The target is a PqqD family protein from Rhodobacterales.

Target sequence: MKLSLHDIIEKREHQLEADIGPETLMMRVESGHYFSVEETGQAIWRSIEGSTSVSGIIDLLLAEYDVDRGICEVQTMSFLNDLLDHGLIIRVGTNETLSGSGE

Starting antibody Fv, numbered sequentially along each chain: VH: QVQLVQSGAEVKKPGASVKLSCKASGFTGKRRIISWVRQAPGQGLEWMGEILLKDGETNYAQKFQGRVTITADTSTSTAYMELSSLRSEDTAVYYCARVIQVPSFYSRHHFYALFGSWGQGTLVTVSS VL: DIQMTQSPSSLSASVGDKVTITCHASQGISNLLAWYQQKPGKAPKPLIYAASYLLSGVPSRFSGGGSGADYTLTISSLQPEDFATYYCQQDYDYPYTFGQGTKVEIK

In silico complex, binder last:
């Protein structure tokens, strides 16, 4: 149900998007419901190009922002799960690239 | 682990300027932000401004605009705060603090600014 | 500027008591609120960010809640090391502002 660090995600098709200054507005074509993100959310949304790993997104944020890994994971996973719950992204696989333990 | 070490206590006369330093170590990301926060004796906390160490971009509280200048030396990871035209009400402990940028995906501001690590504080006393 | 008003300004309590401190913002701040603990002669220490998330190493007796303009810090069973001054801080808009503080003292 909820994403894990090892999941692979993609944007779901059939969405309308508009950039309005620092915001990106996304709308599910089928429902007419919409979702808005700003700044970091906009940047993450744009970085989802094809199949994208959850851990990869977190690594990009850690490289850019001065934030502790645990905090970054909690907040990023919360955001990605919101996108998943609103049908804006889908889980397309799991990358259990094994270094022995996972997260 | 982020550590912030500040310069020593200062005593100044009204009208003078003071320049404080804050040497930071242990930063992990590219967007390294240091804030300056002061606390007058027996009073609460007052944010003064901040600097992005990499490019020198600053934000100042309007109250201090024109009197505060925050700068950085990226080669030594040191932030500086200079406060001019000192008055007796500027007597305070001045802290520098690491701004932890907790990603905020819905805010007009792109992250939660959490003051995660603080320097030891520098007492500035302004008296005639 | 967003004004942050804490209540009460001070309180006296005994070890084991439940303590609740409130923080009122002059406008909605969308959970962009942190709580700090400060002991005499020391720099503030963060406890909670984003209204309700505990930092690592903060005891679970601390909790944060609220939404919109009104937020709370709760200590479920006060311990000797919890006697300190507590500050809320908004990071919704510049300038970042703090509440005036709540001093928690031994009864």
């Amino acid at each position: 149900m909820k994403l894990s660090l090892h999941d692979i995600i993609e944007k779901r098709e059939h969405q309308l998007e508009a950039d309005i200054g620092p915001e990106t507005l996304m709308m599910r074509v089928e429902s007419g419901h919409y979702f808005s993100v700003e700044e970091t959310g906009q940047a993450i949304w744009r970085s989802i190009e094809g199949s994208t790993s959850v851990s990869g997104i977190i690594d990009l944020l850690l490289a850019e922002y001065d934030v502790d890994r645990g905090i970054c994971e909690v907040q990023t996973m919360s955001f990605l799960n919101d996108l998943l719950d609103h049908g804006l992204i889908i889980r397309v696989g799991t990358n259990e690239t094994l270094s022995g333990s996972g997260e | 682990q982020v550590q912030l070490v500040q310069s020593g206590a200062e005593v100044k006369k009204p009208g003078a300027s003071v320049k404080l330093s804050c040497k930071a170590s242990g930063f992990t990301g590219k967007r390294r932000i240091i804030s300056w926060v002061r606390q007058a004796p027996g009073q609460g906390l007052e944010w003064m401004g901040e600097i992005l160490l990499k490019d020198g971009e600053t934000n100042y509280a309007q109250k201090f605009q024109g009197r505060v200048t925050i700068t950085a030396d990226t080669s030594t990871s040191t932030a500086y705060m200079e406060l001019s035209s000192l008055r007796s009400e500027d007597t305070a402990v001045y802290y520098c603090a690491r701004v932890i940028q907790v990603p905020s995906f819905y805010s007009r501001h792109h992250f939660y600014a959490l003051f995660g690590s603080w320097g030891q504080g520098t007492l500035v006393t302004v008296s005639s | 500027d967003i004004q942050m008003t804490q209540s009460p300004s001070s309180l006296s309590a005994s070890v084991g008591d439940k303590v609740t401190i409130t923080c009122h913002a002059s406008q909605g701040i969308s959970n962009l609120l942190a709580w700090y603990q400060q002991k005499p002669g020391k720099a503030p220490k963060p406890l909670i960010y984003a209204a309700s998330y505990l930092l690592s190493g903060v005891p679970s007796r601390f909790s944060g809640g609220g939404s919109g303009a009104d937020y709370t810090l709760t200590i479920s069973s006060l311990q000797p090391e919890d006697f300190a001054t507590y500050y809320c801080q908004q990071d919704y808009d510049y300038p970042y502002t703090f509440g005036q503080g709540t001093k928690v003292e031994i009864k």

Every structure and outcome here reflects a computed prediction of the interface, and none comes from an experiment.

The first trial makes the heavy-chain edit S104H in CDR-H3, where the serine only grazes target Glu38 and Thr40. The modelled interface is about as good as before, so the starting design remains the parent, the best design so far. Histidine keeps a faint contact with Thr40, while heavy-chain Phe105 loses its backbone hydrogen bond to target Glu38 and heavy-chain Tyr106 leaves target Val37. Neither lost contact appears essential.

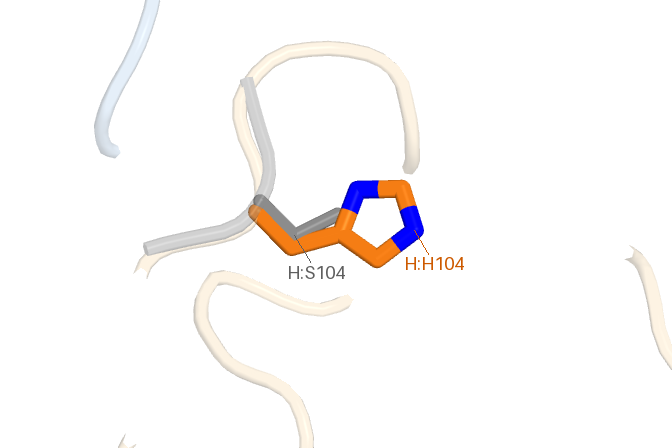
Heavy-chain S104H, with the old side chain in gray and the new in orange; target residues, blue in these close-ups, are too distant to appear here. Here and below, any dashes link polar atoms that lie close in one sampled model; the text follows the consensus of the predictions, so the two can differ.

Heavy-chain Y112W enlarges a CDR-H3 aromatic that brushes target Gln75. Predicted binding is essentially unchanged, and the parent stays. Tryptophan finds no steady partner, and heavy-chain Phe105 gives up contacts with target Glu38, Thr40 and Leu61. The larger ring probably has little to reach from this position.

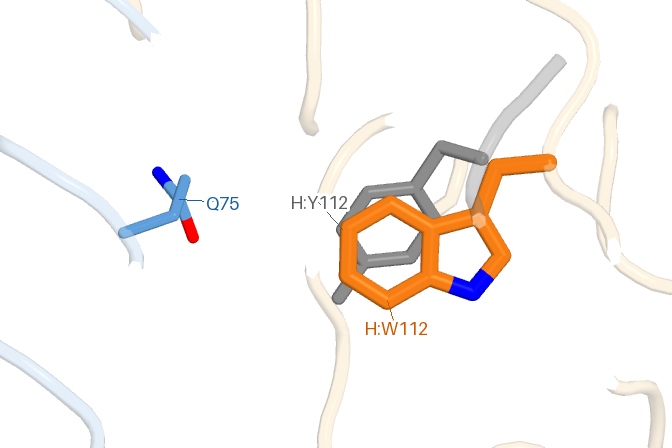
Heavy-chain Y112W beside target Gln75.

In CDR-H1, heavy-chain R32Y replaces an arginine in marginal contact with target Asp66. The variant is a poorer predicted binder and is dropped. It has no reliable placement on the target, so its contacts are unknown, but losing a positive charge near an acidic loop is a plausible cause.

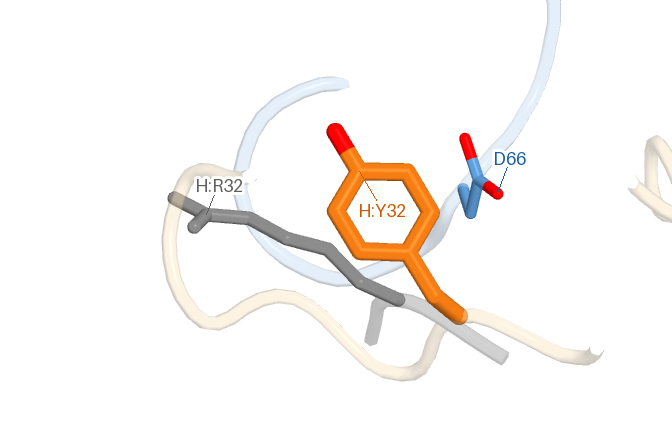
Heavy-chain R32Y with target Asp66.

Heavy-chain R98Y makes the same exchange at the base of CDR-H3, where the arginine forms salt bridges with target Asp66 and Asp68. The modelled interface deteriorates sharply, and the parent keeps Arg98. No dependable complex emerges. Tyrosine can donate a hydrogen bond but cannot offset the charge of these carboxylates, which suggests that the salt bridges anchor the antibody.

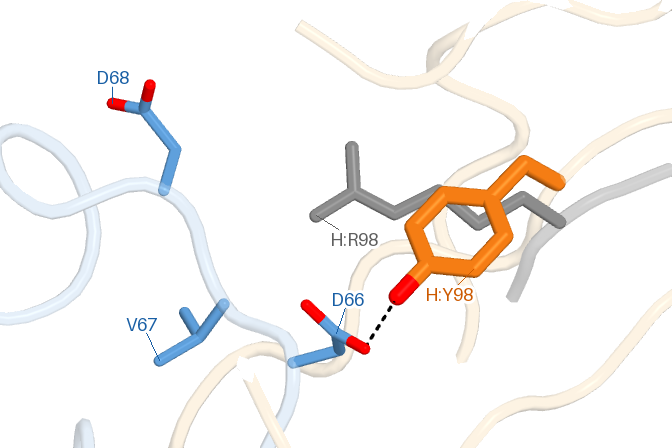
Heavy-chain R98Y near target Asp66, Val67 and Asp68.

Light-chain Y49F removes the hydroxyl from a framework tyrosine that rests against Ile71 and Gln75 on a target helix. This is expected to hurt binding and is not kept. The variant's placement is uncertain. Since phenylalanine preserves the ring, the hydroxyl seems to matter, perhaps as a polar partner for Gln75.

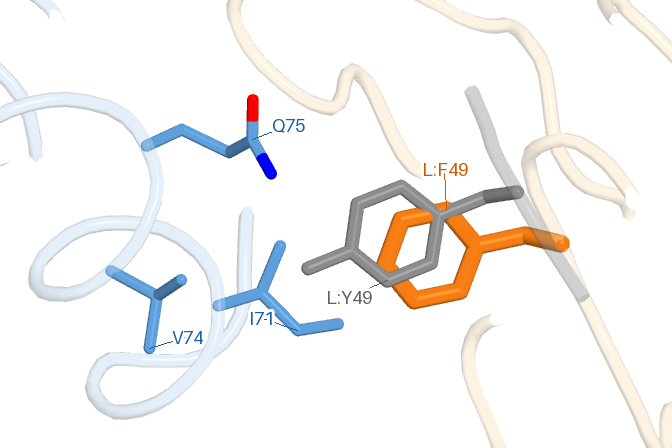
Light-chain Y49F with target Ile71, Val74 and Gln75.

The next trial, heavy-chain K30N, changes a CDR-H1 lysine that lies against target Glu64 and makes backbone hydrogen bonds with target Ala63 and Glu64. The prediction holds level, leaving the parent in place. Asparagine has no lasting target contact, and heavy-chain Phe27 comes away from target Asp66. This particular arrangement of CDR-H1 thus appears dispensable.

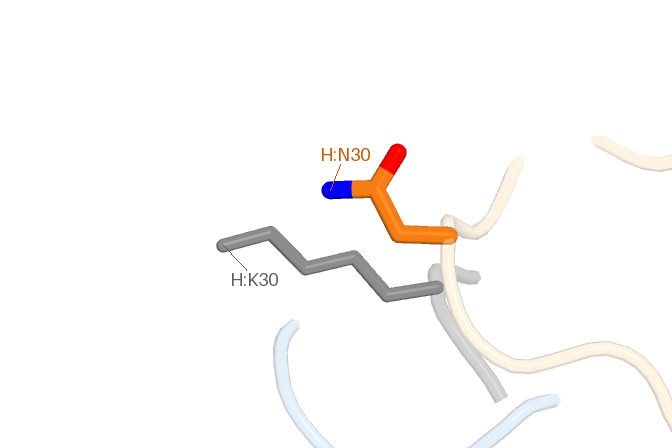
Heavy-chain K30N, with the old binder overlaid on the new pose and no target residue near enough to draw.

Heavy-chain S107D puts an acid in CDR-H3 where serine lightly touches target Glu38. It is expected neither to help nor to hurt, and the parent retains serine. Aspartate makes the same slight contact, while heavy-chain Tyr106 loses its packing against target Val37. A negative charge near a glutamate might seem costly, but the side chains may have room to avoid each other.

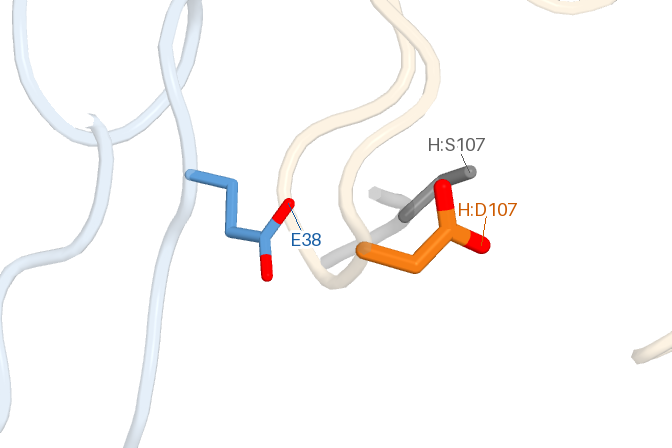
Heavy-chain S107D next to target Glu38.

Heavy-chain P103N replaces a CDR-H3 proline in glancing contact with target Val67, Cys72 and Gln75. The result is expected to be a much weaker binder and is set aside. Its position on the target cannot be assigned with confidence. Proline restricts the backbone and may hold the loop in shape, whereas asparagine adds flexibility and brings a polar amide into largely nonpolar surroundings.

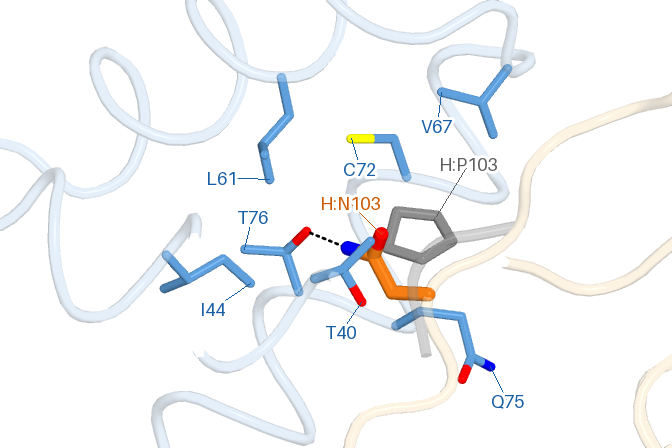
Heavy-chain P103N among target residues including Leu61, Val67, Cys72 and Gln75.

Further along CDR-H3, heavy-chain H110K changes a histidine that sits against target Glu39 and hydrogen bonds through its backbone to target Thr40. The modelled interface improves, and this variant becomes the parent. Lysine preserves those interactions and also reaches target Tyr65. Its long, flexible chain probably fits against the ring, and its charge may suit Glu39, although no salt bridge is seen.

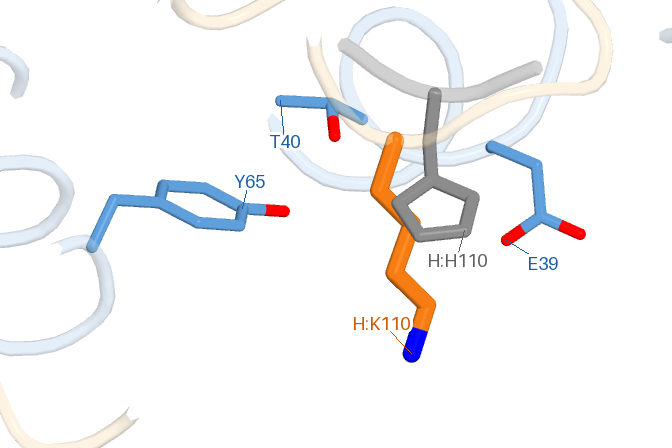
Heavy-chain H110K with target Glu39, Thr40 and Tyr65.

On this parent, heavy-chain I100R introduces a positive charge where a CDR-H3 isoleucine packs against target Val67. A far poorer predicted binder results, so Ile100 stays. There is no trustworthy pose to inspect. Although target Asp66 and Asp68 flank the spot, the direct partner is a valine, which likely calls for a compact hydrophobic side chain.

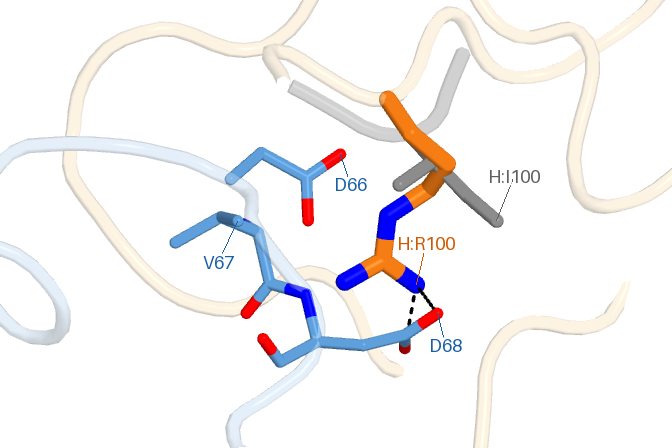
Heavy-chain I100R alongside target Asp66, Val67 and Asp68.

Heavy-chain V102M lengthens a CDR-H3 side chain that nestles against target Ile71 and Gln75. Here the modelled interface deteriorates, and the edit is discarded. Methionine keeps Gln75 but trades Ile71 for target Val67 and Cys72. Heavy-chain Pro103 now meets target Thr40, while heavy-chain Lys110 loses target Tyr65. The longer side chain seems to shift the loop away from the fit that valine allows.

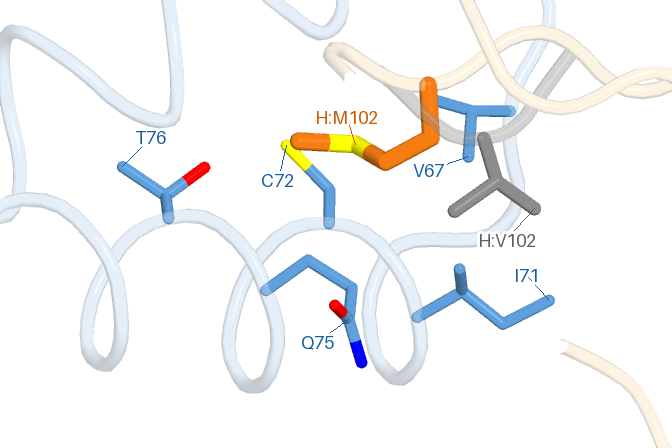
Heavy-chain V102M with target Val67, Ile71, Cys72, Gln75 and Thr76.

Back in CDR-H1, heavy-chain G29T replaces a glycine that skims target Leu62, Ala63, Tyr65 and Asp66. This variant is expected to be a stronger binder, and G29T joins H110K in the parent. Threonine itself has no steady target contact, but other residues close around target Asp66: heavy-chain Lys30 packs against it, heavy-chain Arg32 forms a salt bridge with it, and heavy-chain Gln101 gains a hydrogen bond to its backbone. The benefit is probably indirect, with the more constrained threonine favoring a different loop shape.

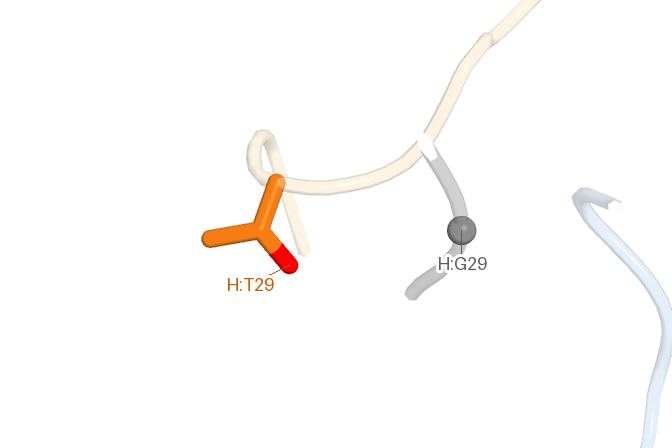
Heavy-chain G29T, with the old binder superimposed on the new pose and no target residue within drawing range.

Heavy-chain S107L returns to the CDR-H3 serine, which in this parent lies at the fringe of target Glu38 and Glu39. The edit is expected to hurt considerably and is not carried forward. No convincing pose is found. Aspartate is tolerated here in an earlier parent, so the likely trouble is hydrophobic bulk beside a charged loop.

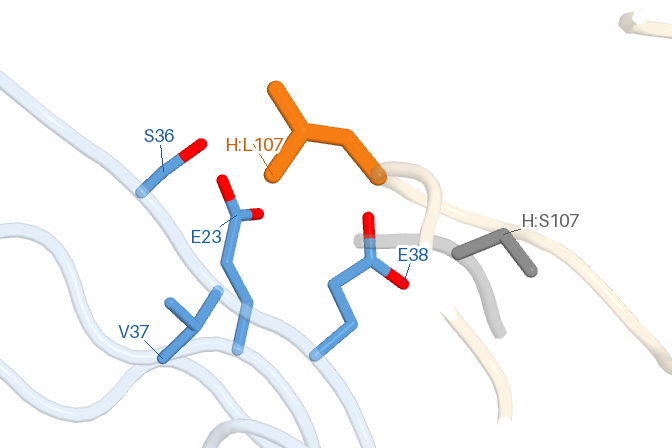
Heavy-chain S107L, overlaid on the parent's pose, with target Glu23, Ser36, Val37 and Glu38.

Heavy-chain S107G removes the side chain of that same serine bordering target Glu38 and Glu39. The variant is a better predicted binder and takes over as the parent. Glycine remains only loosely in touch with the glutamates, heavy-chain Tyr106 leaves target Val37, and heavy-chain Arg108 loses its backbone hydrogen bond to Glu38. These contacts do not explain the gain, though glycine may let the loop turn with less strain.

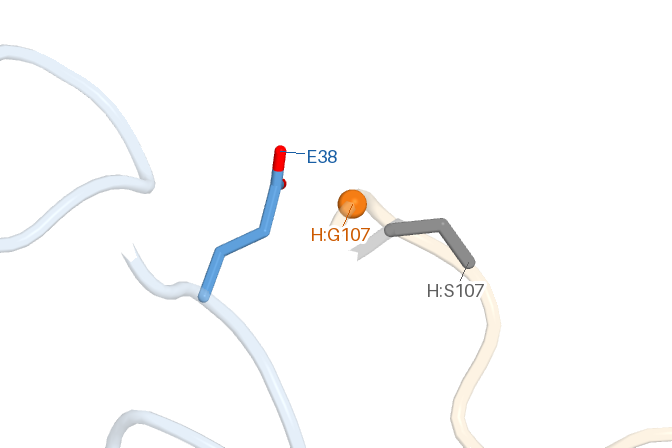
Heavy-chain S107G beside target Glu38.

Heavy-chain K110P replaces the CDR-H3 lysine that lies against target Glu39 and Tyr65 and hydrogen bonds through its backbone to target Thr40. The modelled interface deteriorates greatly, so the parent keeps lysine. The Thr40 bond survives and heavy-chain Ile100 picks up target Ile71, but proline packs against neither Glu39 nor Tyr65. Losing that packing and the charge probably accounts for the decline, perhaps along with proline's constraint on the backbone.

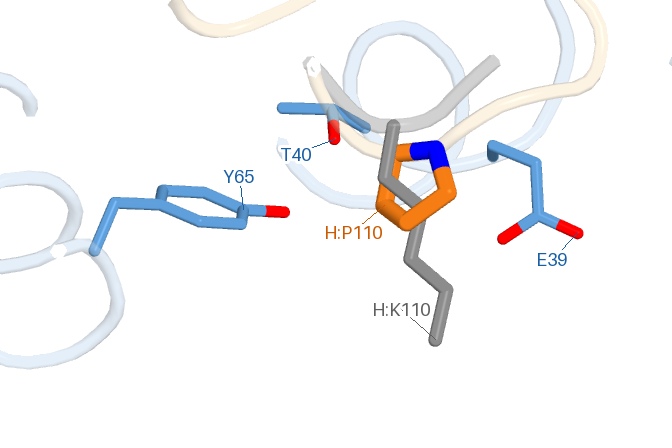
Heavy-chain K110P near target Glu39, Thr40 and Tyr65.

The best design overall carries heavy-chain G29T, S107G and H110K. It is a far better predicted binder than the start, and its interface is modelled with confidence.

Its sequence: VH: QVQLVQSGAEVKKPGASVKLSCKASGFTTKRRIISWVRQAPGQGLEWMGEILLKDGETNYAQKFQGRVTITADTSTSTAYMELSSLRSEDTAVYYCARVIQVPSFYGRHKFYALFGSWGQGTLVTVSS VL: DIQMTQSPSSLSASVGDKVTITCHASQGISNLLAWYQQKPGKAPKPLIYAASYLLSGVPSRFSGGGSGADYTLTISSLQPEDFATYYCQQDYDYPYTFGQGTKVEIK

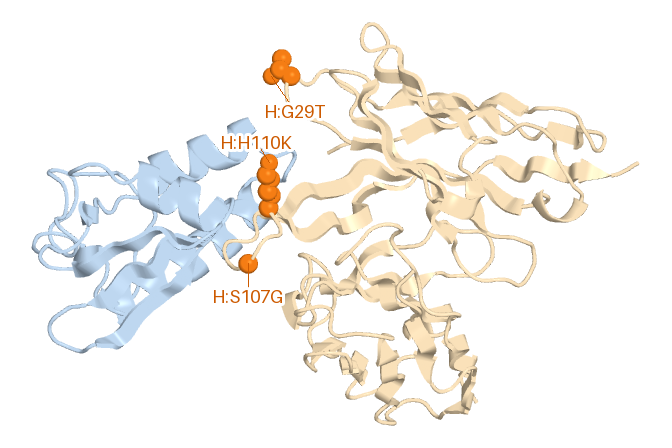
The whole final complex, with the target in pale blue, the binder in pale orange and the side chains that differ from the start as orange spheres.

Against this target, the predictions favor positive charge around the acidic loop: heavy-chain Arg98 pairs with target Asp66 and Asp68, and heavy-chain Arg32 also pairs with Asp66. Heavy-chain Lys30 and Gln101 add packing and hydrogen bonds along that loop, while lysine is the preferred residue tried at heavy-chain position 110, spanning target Glu39 and Tyr65. Compact nonpolar residues suit the adjoining surface, with heavy-chain Ile100 on target Val67, heavy-chain Val102 on target Ile71 and Gln75, and heavy-chain Pro103 on target Leu61, Tyr65 and Val67.

Aromatics cover much of the rest. Heavy-chain Phe105 sits among target helix residues including Ile44, Leu61 and Phe79, and heavy-chain Tyr106 meets target Phe35 and Phe79 and hydrogen bonds to target Asp82. Heavy-chain Phe111 rests on target Tyr65, and light-chain Tyr53 on target Val74 and Gln75. No trial edits these aromatics, so their importance is inferred from contacts alone. Light-chain Tyr49 is favored over phenylalanine and hydrogen bonds to target Gln75 in the final model.

At the margins, the predictions prefer threonine at heavy-chain position 29 and glycine at 107, probably for their effects on loop shape. Within the heavy chain, they argue against replacing Arg32 or Arg98 with tyrosine, putting arginine at 100, lengthening Val102, giving up Pro103, adding hydrophobic bulk at 107, or placing proline at 110.